The target is the addiction module toxin RelE from Alphaproteobacteria: MAEVVWSRRALSDLFAIRAYIGQFSPLAAQRMARRLRVAGDSLVNHPDRGRLVTATIRELVVISPYIIRYQITGDRVNVIRIRHAAQL

The starting binder is an antibody Fv: VH: QVQLQQSGPRLVRPSQTLSLTCAISGDSVSSVKAFWSWIRQSPSRGLEWLGRTSVAIEGKNDYAVSVKSRITVNPDTSRNQFTLQLNSVTPEDTALYYCARGKPTPGSSFTYFDYWGQGTLVTVSS VL: QSALTQPASVSGSPGQSITISCTGTSSNIGDDDSVSWYQQHPDKAPKVLLYETSKRPSGVSSRFSGSKSGNTASLTISGLQAEDQADYHCSSIDDDGEVVFGGGTKLTVL

The site spans a helical stretch of the target from Arg8 to Gln23, including Phe15, Ala16, Ala19 and Tyr20, and a strand surface bearing Arg69, Arg81, Arg83 and His84. Structures and binding outcomes here are all computed, with nothing measured. Numbering is sequential along each chain and follows no antibody scheme. Each variant is compared with its parent, the best design so far.

Is binding gained or reduced with light-chain Glu98Asp, at a CDR-L3 residue that forms a salt bridge with target Arg8? Gained, in the prediction. Aspartate keeps the bridge with a side chain one carbon shorter, which may hold the charge in place with less flexibility. This variant becomes the parent.

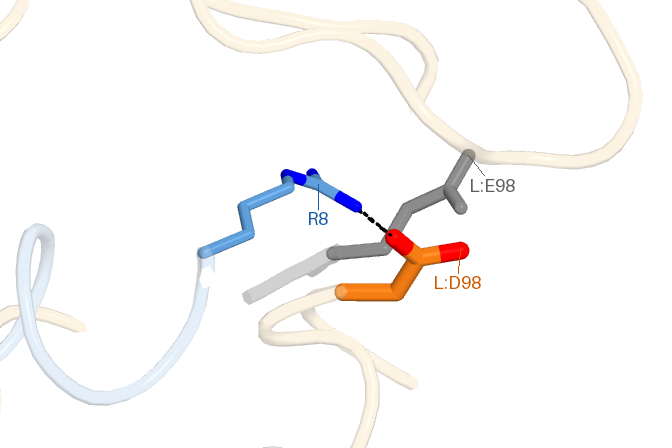
Light-chain Glu98Asp beside target Arg8, with the old side chain gray, the new one orange and target residues blue. Only one of the repeated predictions is pictured each time, with dashes for its possible hydrogen bonds; only those that persist from model to model count as bonds in the text.

Is light-chain Gly97His, where CDR-L3 grazes target Arg8 and Arg9, an upgrade or a downgrade? A large predicted downgrade. The complex cannot be modelled with confidence, so its contacts are unknown. The loop may need glycine's small size or backbone freedom, and the parent stays.

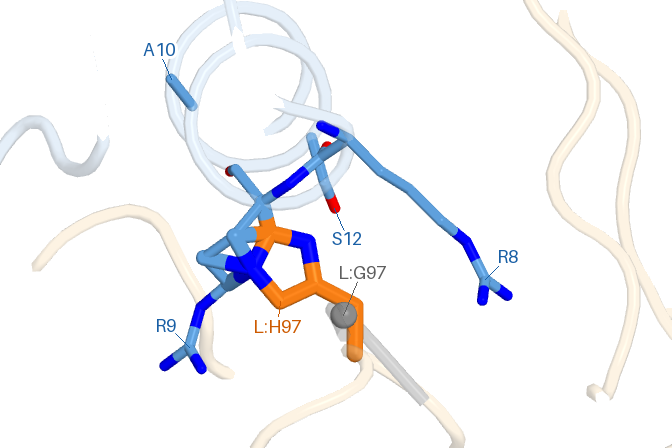
Light-chain Gly97His with target Arg8, Arg9, Ala10 and Ser12.

Could heavy-chain Thr105Ile, at a CDR-H3 residue that brushes target Tyr20, give a tighter hold? No, a far looser one is predicted, with no reliable placement of the binder. The threonine sits between two prolines that contact the target, so replacing its hydroxyl with hydrocarbon may disturb the loop.

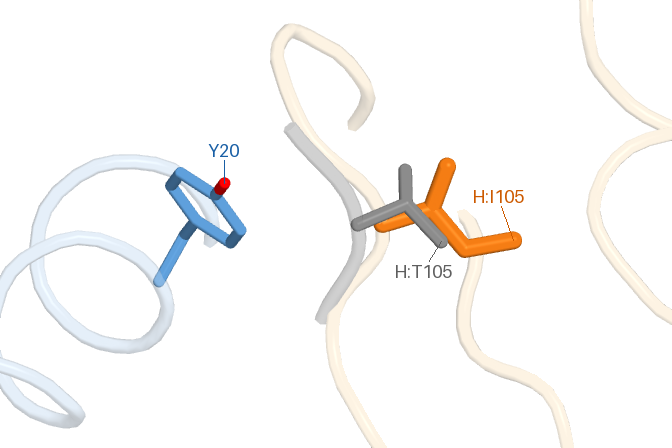
Heavy-chain Thr105Ile beside target Tyr20.

How is affinity affected by heavy-chain Ser54Arg, at a CDR-H2 position with no consistent target contact? There is no discernible effect on predicted affinity, and arginine finds no steady partner either. Elsewhere, light-chain Asp31 loses its salt bridges to target Arg69 and Arg81, while light-chain Asp32 gains contacts with target Arg69, Arg81 and Arg83. These shifts may cancel out, and serine is kept.

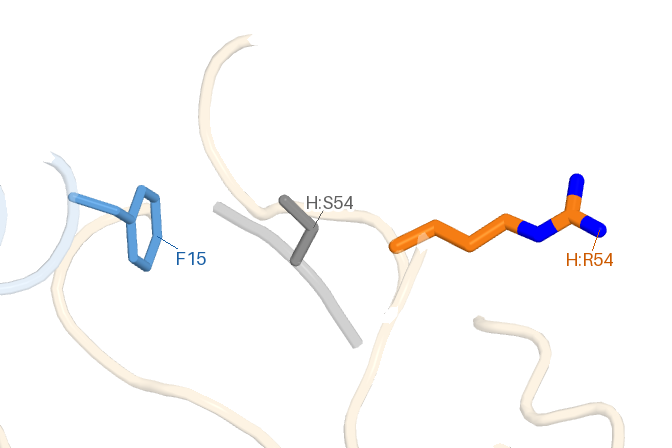
Heavy-chain Ser54Arg with target Phe15.

Is binding gained or reduced with heavy-chain Val32Phe/light-chain Asp32Trp, where the CDR-H1 valine skims target Ala19 and the CDR-L1 aspartate forms salt bridges with target Arg9 and Arg81? Predicted binding is sharply reduced, and no dependable complex emerges. Replacing an acid with a bulky neutral ring beside arginines is a plausible cause, but the two mutations cannot be judged separately.

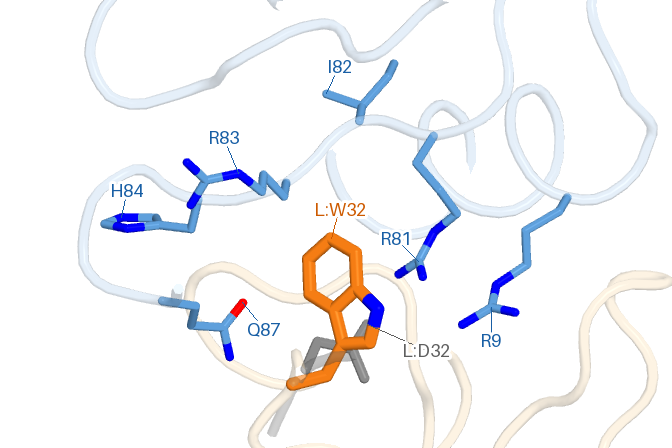
Light-chain Asp32Trp with target Arg9, Arg81, Ile82, Arg83, His84 and Gln87.

Is heavy-chain Lys60Tyr, at a CDR-H2 lysine that only just reaches target Leu11 in the parent, an upgrade or a downgrade? A predicted upgrade. Tyrosine packs against target Phe15, and heavy-chain Val32 gains contact with target Gly22. An aromatic ring probably suits the phenylalanine better than a flexible, charged side chain does. The mutation is carried forward.

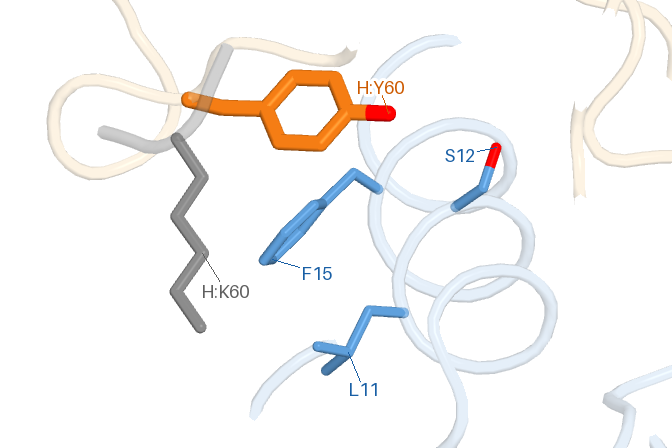
Heavy-chain Lys60Tyr with target Leu11, Ser12 and Phe15.

Could light-chain Gly97Tyr, at the glycine lightly touching target Arg8 and Arg9, tighten the hold? No, the computed hold is much looser, and the binder's placement is uncertain. As with histidine, a ring may be more than this part of CDR-L3 can accommodate.

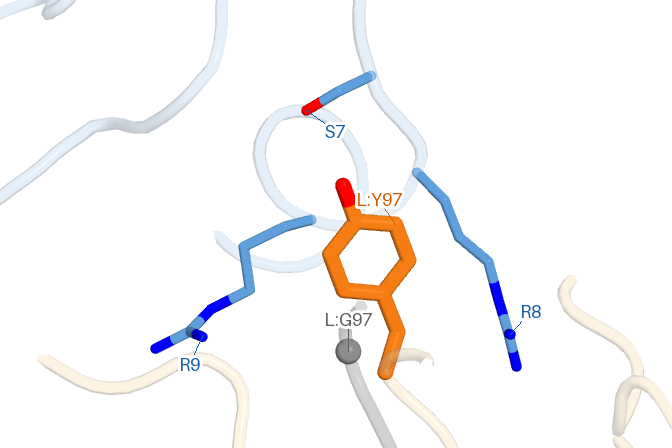
Light-chain Gly97Tyr with target Ser7, Arg8 and Arg9.

What happens to affinity with light-chain Ile93Leu, at a CDR-L3 residue resting against target Arg9? Predicted affinity decreases. Leucine lies against the same arginine, so the contacts do not explain the loss. Isoleucine's branch next to the backbone may fit the loop better, and it stays.

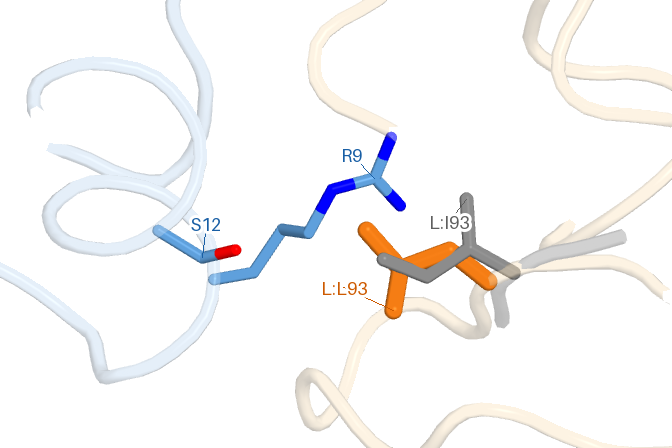
Light-chain Ile93Leu with target Arg9 and Ser12.

Is binding gained or reduced with heavy-chain Tyr60Leu, which replaces the ring lying against target Phe15? Neither; predicted binding is about the same. Leucine still meets target Phe15, although heavy-chain Val32, Phe35 and Ile57 lose their respective contacts with target Gly22, Phe15 and Arg18. Nonpolar surface therefore seems to matter more here than aromaticity. The parent keeps tyrosine.

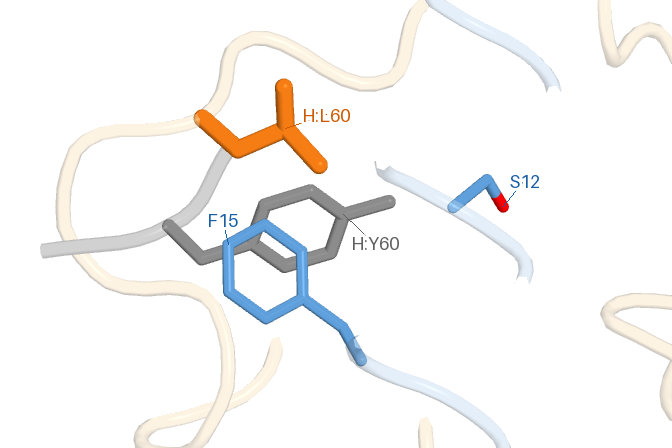
Heavy-chain Tyr60Leu with target Ser12 and Phe15.

Is light-chain Gly97Asn, at the glycine's glancing contact with target Arg8 and Arg9, an upgrade or a downgrade? A downgrade, as modelled. Asparagine packs against both arginines and hydrogen-bonds to target Arg9 and Ser12, but heavy-chain Val32, Phe35 and Ile57 lose their respective packing against target Gly22, Ala16 and Arg18. The local gains may come at the cost of how the heavy chain sits on the helix.

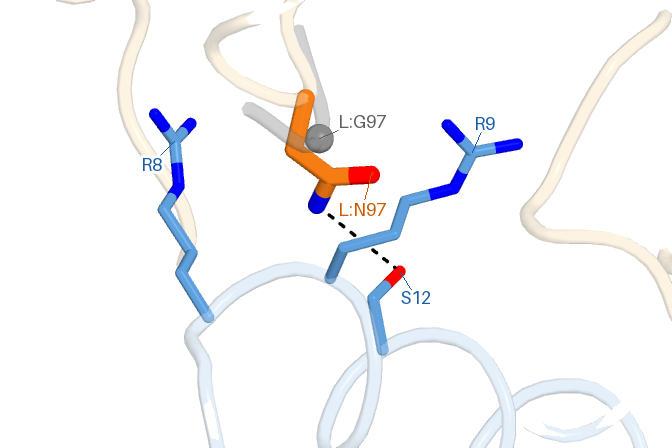
Light-chain Gly97Asn with target Arg8, Arg9 and Ser12.

Could heavy-chain Lys33Gly/Gly107Leu give a tighter hold, where the CDR-H1 lysine lies against target Gly22 and Gln23 and the CDR-H3 glycine grazes target His84 and Gln87? Yes, a far tighter hold is predicted. Heavy-chain Gly33 only brushes target Ala19 and Gln23, while heavy-chain Leu107 packs against target His84. Light-chain Gly97 gains a backbone hydrogen bond to target Arg8, and heavy-chain Phe35 loses contact with target Phe15. Both the added packing and the removal of a positive charge facing a basic target could help, though neither mutation is tested alone. The pair enters the parent.

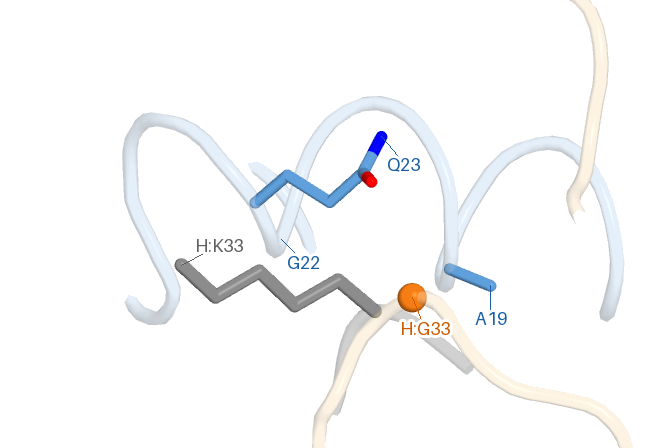
Heavy-chain Lys33Gly with target Ala19, Gly22 and Gln23.

How does affinity respond to light-chain Asp31Asn, at a CDR-L1 residue with salt bridges to target Arg69 and Arg81 and a backbone hydrogen bond to the latter? Computed affinity shows no discernible change. Asparagine hydrogen-bonds to target Arg69 and keeps the backbone bond, suggesting that a neutral polar group of similar shape can stand in for the charge. Aspartate is retained.

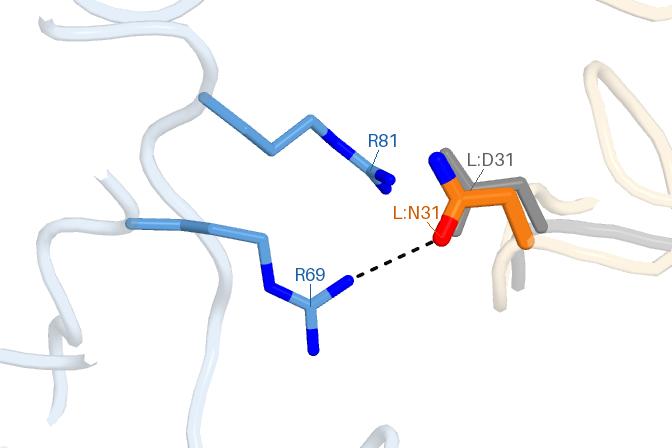
Light-chain Asp31Asn with target Arg69 and Arg81.

Is binding gained or reduced with heavy-chain Gly33His/light-chain Asp31Trp, where the glycine skims target Ala19 and Gln23 and the aspartate pairs with target Arg69 and Arg81? Greatly reduced, in the prediction. Histidine packs against target Gln23, while tryptophan makes only faint contact with target Arg9 and Arg81. Light-chain Asp32 gains a salt bridge to target Arg81, but light-chain Gly97 loses its bond to target Arg8. Losing the replaced aspartate's polar contacts is a likely cost, though histidine may share the blame.

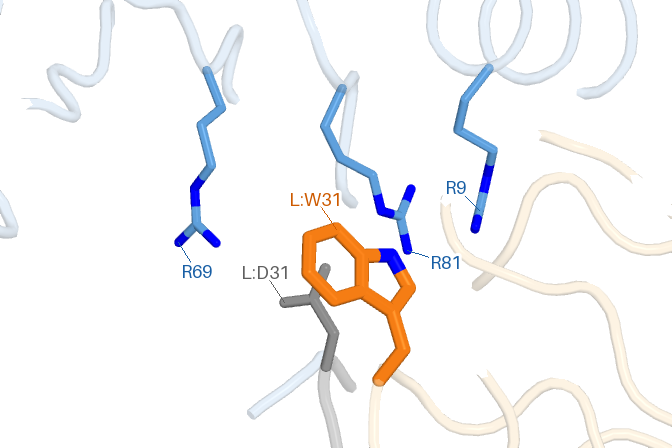
Light-chain Asp31Trp with target Arg9, Arg69 and Arg81.

Is light-chain Gly97Leu, at the glycine whose backbone now hydrogen-bonds to target Arg8, an upgrade or a downgrade? A steep predicted downgrade. Leucine trades that bond for packing against target Arg8 and Arg9. Light-chain Asp31 also loses its salt bridge to target Arg69, and light-chain Ile93 its contact with target Arg9. With aromatic, polar and aliphatic replacements all faring worse, the loop probably depends on glycine's compactness or backbone geometry.

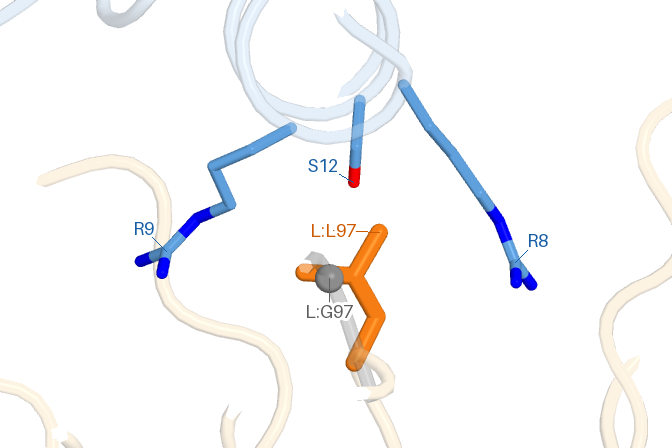
Light-chain Gly97Leu with target Arg8, Arg9 and Ser12.

Could heavy-chain Ile57Asn, at a CDR-H2 residue packed against target Phe15, strengthen the hold? No, the expected hold stays similar. Asparagine keeps that contact, and heavy-chain Glu58 comes to rest against target Arg18, perhaps offsetting the loss of nonpolar surface. The parent keeps isoleucine.

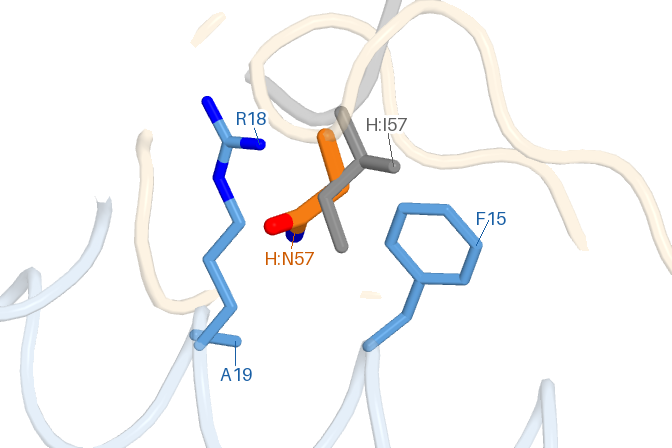
Heavy-chain Ile57Asn with target Phe15, Arg18 and Ala19.

What is the effect on affinity of heavy-chain Val32Arg/Phe35Tyr in CDR-H1, where the valine contacts target Gly22 and the phenylalanine covers target Ala16 and Ala19? Predicted affinity decreases. Arginine packs against target Gly22 and Pro26, while tyrosine stays on target Ala19 and hydrogen-bonds to the backbone of target Phe15 and Ala16. Heavy-chain Leu107 gains contact with target Gln87, and light-chain Gly97 loses its bond to target Arg8. The added positive charge or the cost of burying a hydroxyl may outweigh the new contacts, but the pairing leaves the cause open.

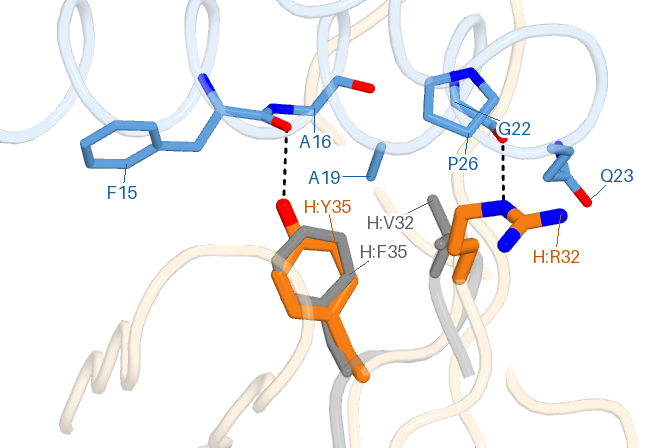
Heavy-chain Val32Arg/Phe35Tyr with target Phe15, Ala16, Ala19, Gly22, Gln23 and Pro26.

The best design overall carries light-chain Glu98Asp and heavy-chain Lys33Gly/Lys60Tyr/Gly107Leu. Its interface is modelled with confidence, and it is predicted to bind far better than the start. Its sequence is: VH: QVQLQQSGPRLVRPSQTLSLTCAISGDSVSSVGAFWSWIRQSPSRGLEWLGRTSVAIEGYNDYAVSVKSRITVNPDTSRNQFTLQLNSVTPEDTALYYCARGKPTPLSSFTYFDYWGQGTLVTVSS VL: QSALTQPASVSGSPGQSITISCTGTSSNIGDDDSVSWYQQHPDKAPKVLLYETSKRPSGVSSRFSGSKSGNTASLTISGLQAEDQADYHCSSIDDDGDVVFGGGTKLTVL

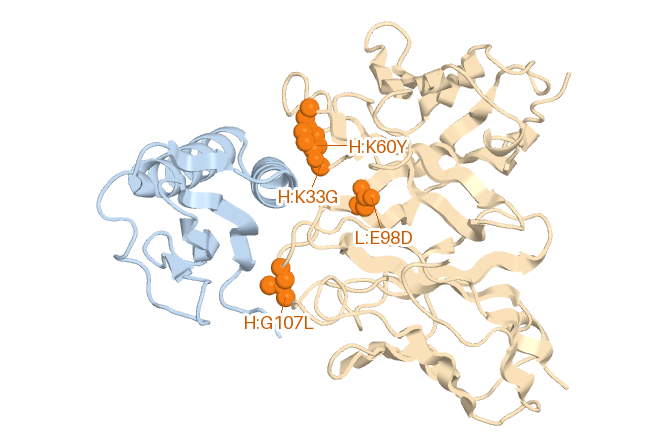
The whole final complex, with the target pale blue, the binder pale orange and the side chains that differ from the start as orange spheres.

What does this target want from a binder? Around its arginines, the predictions favor acidic and polar partners. Light-chain Asp98 and heavy-chain Asp62 pair with target Arg8, and aspartate is preferred to glutamate at the former. Light-chain Asp31, Asp32 and Asp33 together engage target Arg9, Arg69, Arg81 and Arg83, with asparagine tolerated at the first. Beside target Arg8 and Arg9, light-chain Gly97 and Ile93 outperform the replacements tried.

Along the helix, the predictions favor mostly nonpolar packing, with tyrosine or leucine at heavy-chain position 60 against target Phe15. Heavy-chain Phe35, Pro104 and Pro106 cover target Ala16, Ala19 and Tyr20, while heavy-chain Arg52, Ser109 and Lys103 hydrogen-bond to target Ser12, Asp13 and Gln23. Heavy-chain Gly33 and Leu107 are favored as a pair, the leucine reaching target His84. Heavy-chain positions 54 and 57 each tolerate the change tried.

The predictions disfavor replacing light-chain Gly97, putting isoleucine at heavy-chain position 105, and the heavy-chain Val32Arg/Phe35Tyr pair, as well as both combinations that put tryptophan in place of a CDR-L1 aspartate. A mutation that adds contacts locally can still lower predicted binding, so each is best judged across the whole interface.